# Redesigning a minibinder for a HEAT repeat-containing protein from Methanosarcina thermophila

Target sequence: MKMFSIYSCGYRKKECGENVIFFIKERAFKDEHYSVRGVALQELANGWRNEPEVLQFVRDRCVHDEDNMVRGNAVSLLASLWPDEPGTFEMIMDKAVSDEHYSVRKTAMEELAKRKSAGI

Starting binder: MSEEEKLVEILASLMTEVFKDIKDEEEAKRRAKEVLRKVEEAAPNNEKLKKIIDNAREEIDKVPAEDISNVLKKYAVKYLAAIARAKAQ

Predicted complex (target, then binder):
Amino acid sequence: MKMFSIYSCGYRKKECGENVIFFIKERAFKDEHYSVRGVALQELANGWRNEPEVLQFVRDRCVHDEDNMVRGNAVSLLASLWPDEPGTFEMIMDKAVSDEHYSVRKTAMEELAKRKSAGI
Amino acid sequence: MSEEEKLVEILASLMTEVFKDIKDEEEAKRRAKEVLRKVEEAAPNNEKLKKIIDNAREEIDKVPAEDISNVLKKYAVKYLAAIARAKAQ
């Protein structure tokens, strides 16, 4: 059996978890449909929040995804999963003030309100 | 071994857009349900995994043919994430 014949090029036969993370990252970054990207981002963050590249990826999608629902989802993920991480507060503030879409600004404001109530 | 390899192969076929040329809504739904059946057959006996498949079936019945591929992709992501969590524990 060839090394890539089961899962396509780049997969390793013995490391199913790596193939799963790769599949989910591909959907979160490259899928044409916002609902697929949003679900993939949420599952990646919830399942692999301790992987350093995952935080960076959520931050990237918060800034760069073309769809307001994905950007808003990223704001909520940053606030809930990385509340004390350096940069989280600043990014939420930036999205509250400057995101082009009302729904993202509203989401960011709601997360800031939750943060104030929790004494952060 | 092969259960996880089968699941990845099935889900990779979804990524090749196997449904993009199907015009008949009933045929698209039938093919989508066949994919879900294959996933279920390869799956370990797990209530969370069964629920994900059941939710996918329900949503397939509610969407037009053009959205079926995206529904399958969403649930493939959820399913694979659930498998990865189960193995980590």

Every structure and effect on binding here is a model's prediction, not a measurement.

## Round 1: E4M/V77W

Binder E4, on helix 1, touches target C16, while V77, on helix 4, nestles among target I24, R27, V39, A40 and E43. What do methionine and tryptophan do here?

Prediction: Predicted affinity falls sharply, and the model cannot place the binder reliably. Tryptophan may overfill the pocket, though E4M could contribute.

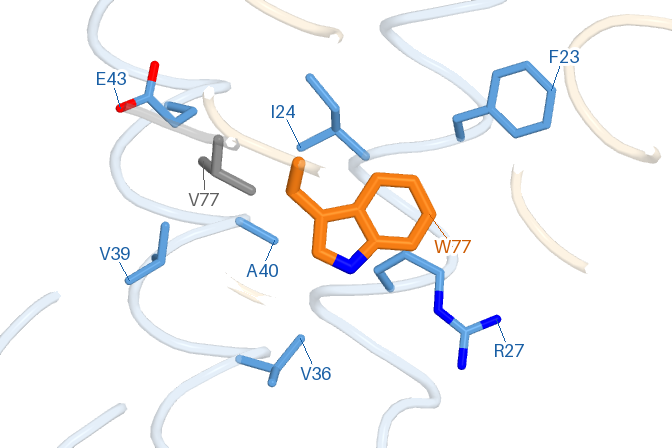
V77W (old side chain gray, new orange) among target I24, R27, V39, A40 and E43 (blue). The close-ups each come from a single predicted structure, whose polar contacts are dashed; only those that persist from model to model count as bonds in the text.

## Round 2: N70Y/K73M

On helix 4, N70 touches target H33 and V36, and K73 touches V36 and forms a salt bridge with target D31. How do greasier side chains fare?

Prediction: Predicted binding improves, making this the template, the best design so far, on which further changes are made. Y70 keeps its partners, while M73 trades D31 for target F23 and R27. Added nonpolar packing may outweigh the lost bridge.

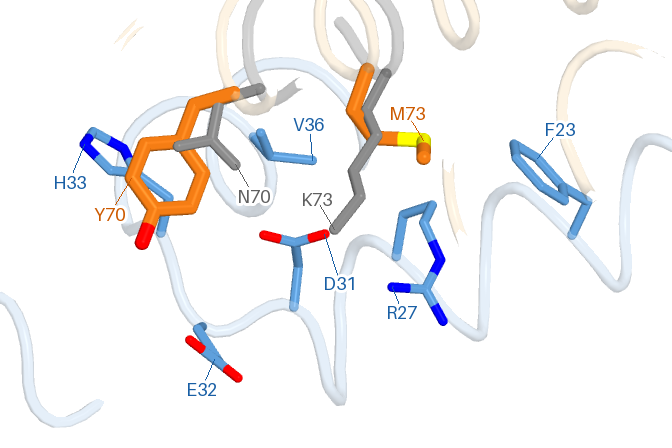
N70Y/K73M near target F23, R27, D31, H33 and V36.

## Round 3: M15E/Y70D/K78D

M15, on helix 1, has no stable partner. Y70 meets target H33 and V36, and K78 meets target V39 and E43. What if all turn acidic?

Prediction: The design is far less likely to bind, by the model, and has no dependable pose. Aspartates may be repelled by target D31 and E43.

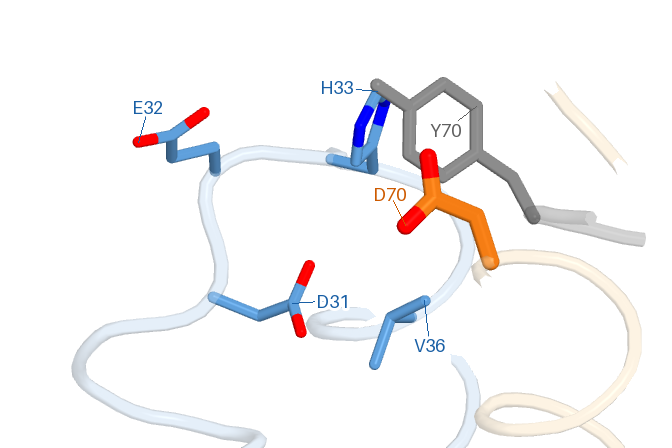
Y70D near target D31, E32, H33 and V36.

## Round 4: M15E/M73R/K74I

M15 is still unpartnered, M73 touches target F23, R27 and V36, and K74 touches target V36 and V39. Where does this combination lead?

Prediction: It outperforms in silico and becomes the template. E15 forms a salt bridge with target R27, R73 restores the D31 bridge despite R27's nearby positive charge, and I74 covers target S35, V36 and V39. Charge pairing and nonpolar packing may both help.

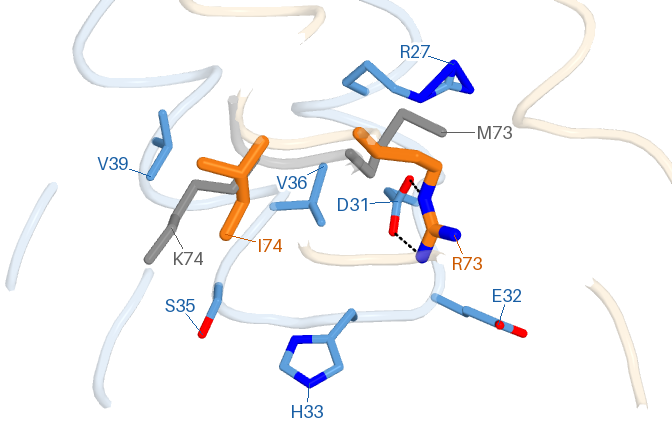
M73R/K74I beside target R27, D31, S35, V36 and V39.

## Round 5: E4Q/R73G

E4 touches target C16, and R73 engages target D31 and V36. What follows from neutralizing both?

Prediction: Predicted binding is greatly reduced. Q4 keeps C16 and adds target V20, but G73 only grazes V36, and binder Y70 loses V36. Glycine is the likelier cause, since it removes packing and can loosen a helix.

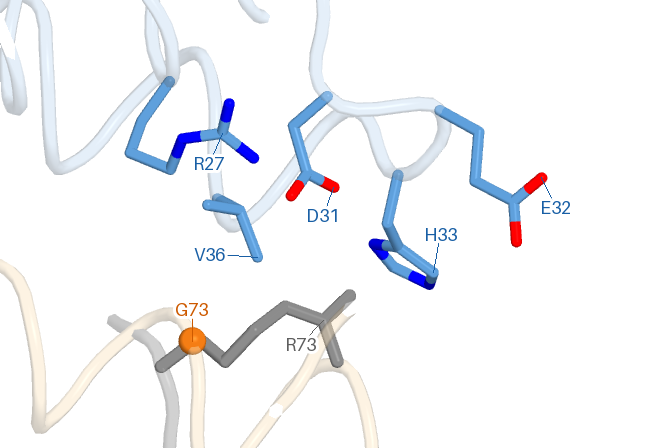
R73G near target R27, D31 and V36.

## Round 6: D67E

D67, on helix 4, makes no lasting target contact. Does a longer acid matter?

Prediction: Predicted affinity holds steady. E67 finds no partner either, so the template stays.

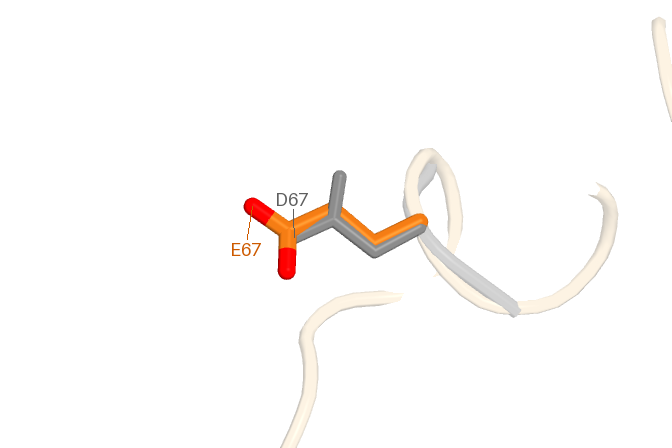
D67E, with no target residue close enough to show.

## Round 7: E5K/E15N/Y70R

E5 touches target C16, E15 pairs with target R27, and Y70 covers target H33, S35 and V36. What does a more positive binder do?

Prediction: Predicted binding is essentially unchanged. K5 brushes target N19, N15 loses the bridge, and R70 keeps only H33. These contacts may be dispensable, or the changes may offset each other.

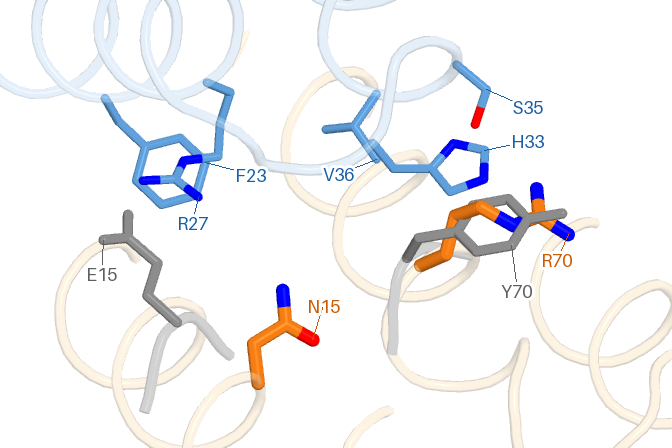
E15N/Y70R near target R27, H33, S35 and V36.

## Round 8: E4I

E4 rests against target C16. How does a nonpolar replacement compare?

Prediction: It performs about equally in silico. I4 also touches C16, suggesting that this contact needs no charge.

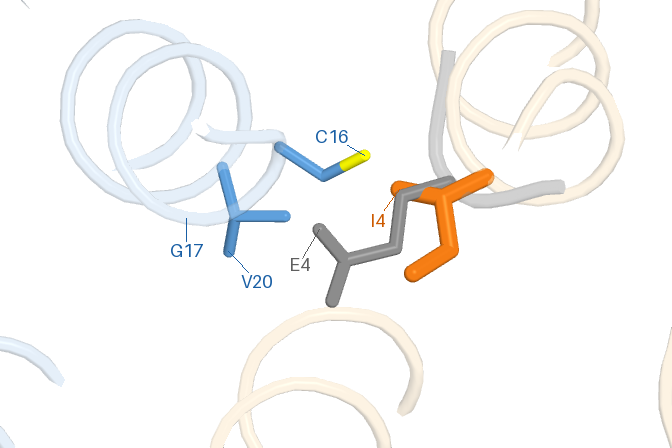
E4I beside target C16, G17 and V20.

## Round 9: A12T/D67E

A12, on helix 1, grazes target F23, and D67 has no partner. What comes of enlarging both?

Prediction: Predicted affinity hardly moves. Neither new residue holds a target contact, so little seems gained or lost.

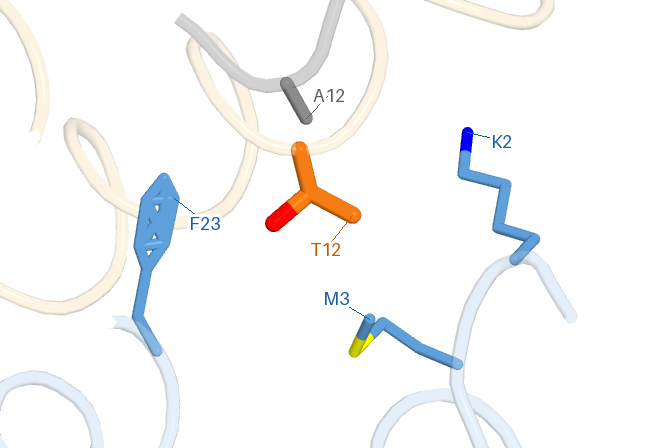
A12T near target K2, M3 and F23.

## Round 10: I10E/I74K

I10, on helix 1, has no stable target contact, whereas I74 covers target S35, V36 and V39. What if both become charged?

Prediction: The design is about as likely to bind, by the model. The pose shifts, E10 stays unpartnered and K74 keeps only V39. Binder A84 gains target V20, perhaps compensating.

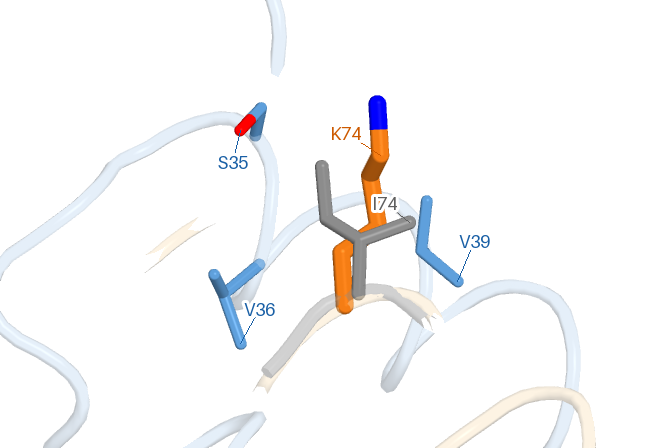
I74K beside target S35, V36 and V39.

## Round 11: Y70F/A81G/R85M

Y70 covers target H33, S35 and V36. Farther along helix 4, A81 touches target E43 and R85 forms a salt bridge with it. How do these replacements fare?

Prediction: Predicted affinity falls. F70 keeps H33 and V36, G81 only skims target I24 and E43, and M85 skims target N46 and G47. The weakened hold on E43 is a plausible cause, though no change is tested alone.

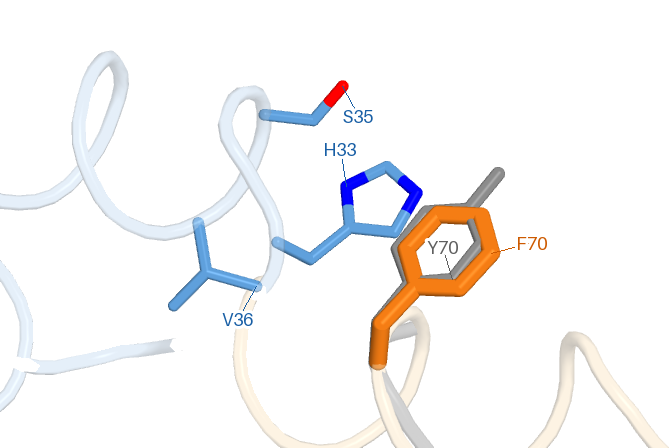
Y70F beside target H33, S35 and V36.

## Round 12: Y70H/A84R

Y70 lies on target H33, S35 and V36, and A84 on target W48. What about histidine and arginine?

Prediction: Predicted binding stays level. H70 retains only H33, and R84 still meets W48. Both sites appear to allow some variety.

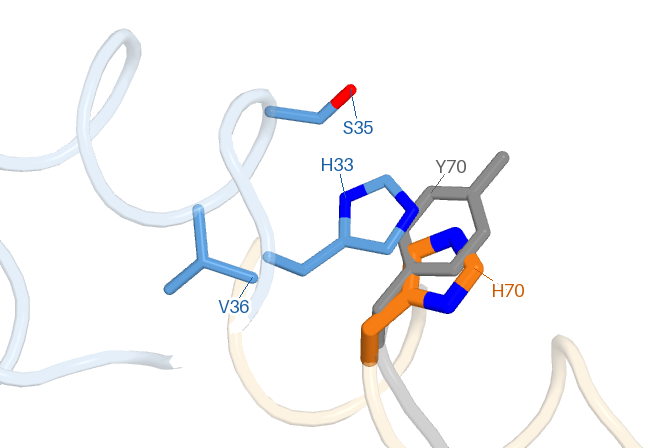
Y70H beside target H33, S35 and V36.

## Round 13: K20H

Binder K20 sits in a loop with no regular partner. Does histidine make a difference?

Prediction: The design ties with the template in silico. H20 brushes target E32, probably too lightly to matter.

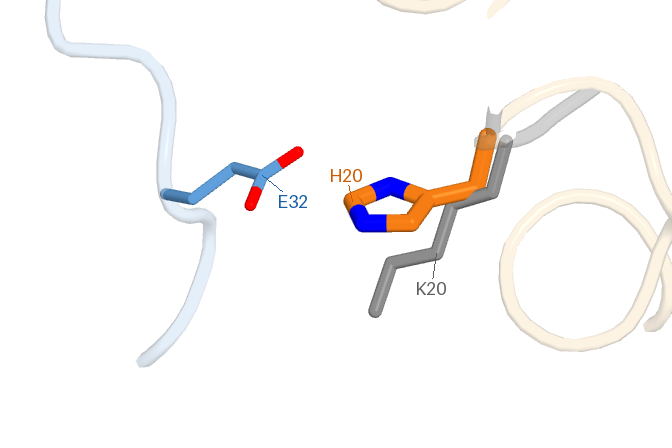
K20H near target E32.

## Round 14: A81P

A81 sits against target E43. What does proline do here?

Prediction: Predicted affinity drops steeply. P81 meets target I24 and W48 instead, and binder A84 loses W48. Lacking a backbone NH for hydrogen bonding, proline probably distorts helix 4.

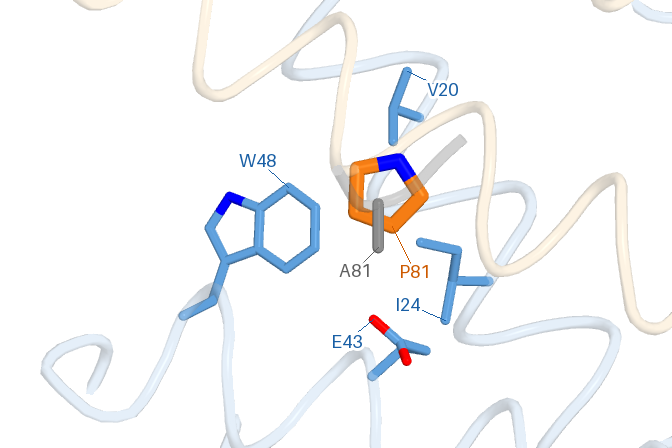
A81P among target V20, I24, E43 and W48.

## Round 15: I10L

I10 has no lasting contact with the target. Does its isomer behave differently?

Prediction: Predicted binding improves, and this becomes the template. L10 has no target partner either, and binder E15 now lies near the like-charged target D31, so contacts do not explain the gain. Leucine may suit the binder's own helix better.

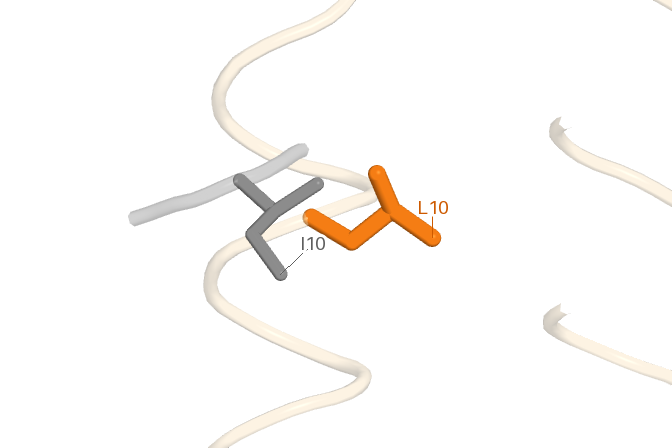
I10L, with no target residue near enough to draw.

## Round 16: V8I/D67E/V77I

V8 touches target F23, D67 is unpartnered, and V77 sits among target I24, R27, V39, A40 and E43. What does an extra carbon on each do?

Prediction: The design underperforms in silico. I8 moves to target N19, E67 stays free, I77 loses V39, and binder L11 and A12 leave F23. Either isoleucine could be disturbing the fit.

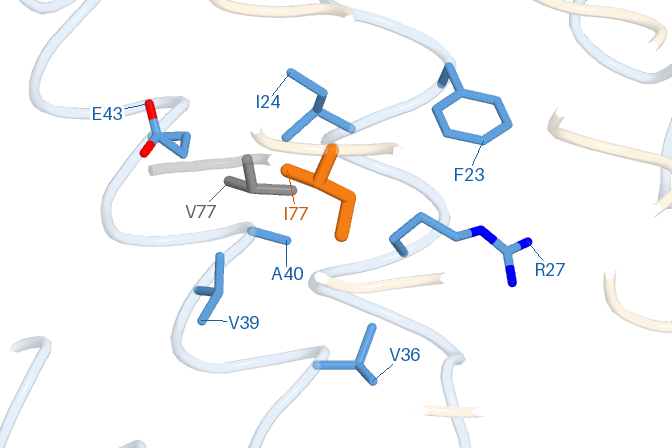
V77I among target I24, R27, V39, A40 and E43.

## Round 17: E15N/A84E

E15 pairs with target R27 but lies near target D31 and E32, while A84 touches target W48. What if the acid moves from 15 to 84?

Prediction: Predicted binding is reduced. N15 makes a hydrogen bond to R27, and E84 meets target V20 and W48. Losing the bridge may cost something in this template, as may placing an acid against nonpolar residues.

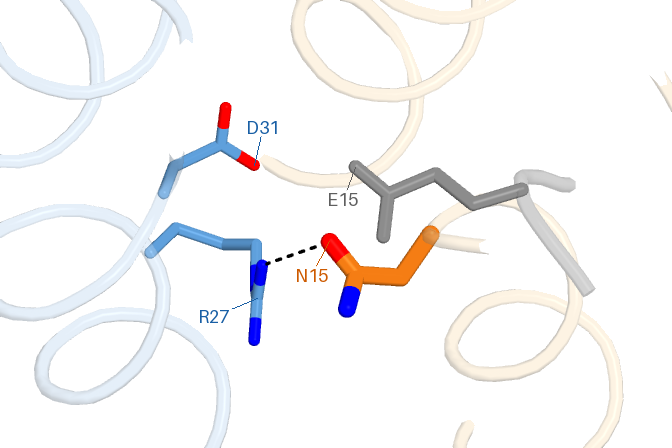
E15N near target R27 and D31.

## Round 18: V8I

V8 rests on target F23. What does isoleucine do on its own?

Prediction: Predicted affinity is about the same, with I8 touching target Y11 and N19 instead. Since D67E alone is also neutral on an earlier template, V77I is the likeliest source of the loss in round 16.

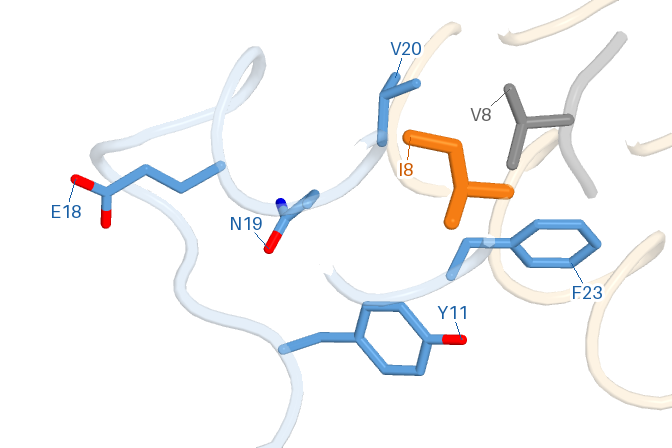
V8I near target Y11, N19 and F23.

## Round 19: E4R/E15N

E4 grazes target V20, and E15 pairs with target R27. What happens without these acids?

Prediction: The design is less likely to bind, by the model. R4 has no stable partner, N15 makes a hydrogen bond to R27, and binder V8 and L11 lose target F23. Helix 1 may sit less well, but round 7 tolerates E15N, so its effect seems to depend on context.

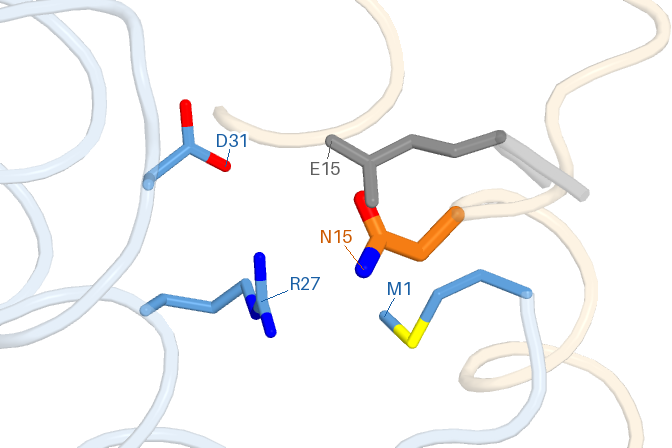
E15N near target R27 and D31, with the old binder laid onto the new pose.

## What the predictions favor

The best design comes from round 15 and carries I10L/M15E/N70Y/K73R/K74I. Its interface is confidently modelled, and its predicted binding is far better than at the start.

Final binder: MSEEEKLVELLASLETEVFKDIKDEEEAKRRAKEVLRKVEEAAPNNEKLKKIIDNAREEIDKVPAEDISYVLRIYAVKYLAAIARAKAQ

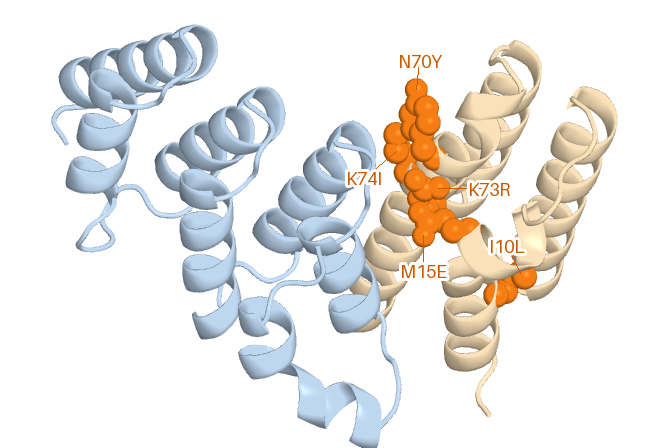
The final complex, with the target pale blue, the binder pale orange and side chains that differ from the start as orange spheres.

Binder helix 4 carries most of the interface. The predictions favor a compact valine at 77, in the pocket of target I24, R27, V39, A40 and E43, and alanine at 81. They favor a long side chain at 73 over target V36, with arginine also pairing with target D31, and keeping R85 opposite target E43. Y70 and I74 cover the patch around target H33, S35, V36 and V39, though both allow alternatives.

Nonpolar binder residues V8, L11, A12, A76 and L80 surround target F23, and A84 meets target W48. On helix 1, the model prefers leucine at 10 and, less certainly, glutamate at 15 facing target R27.

Avoid proline at 81. On the evidence of combined changes, also avoid larger residues at 77, glycine at 73 or 81, and aspartates at 70 and 78.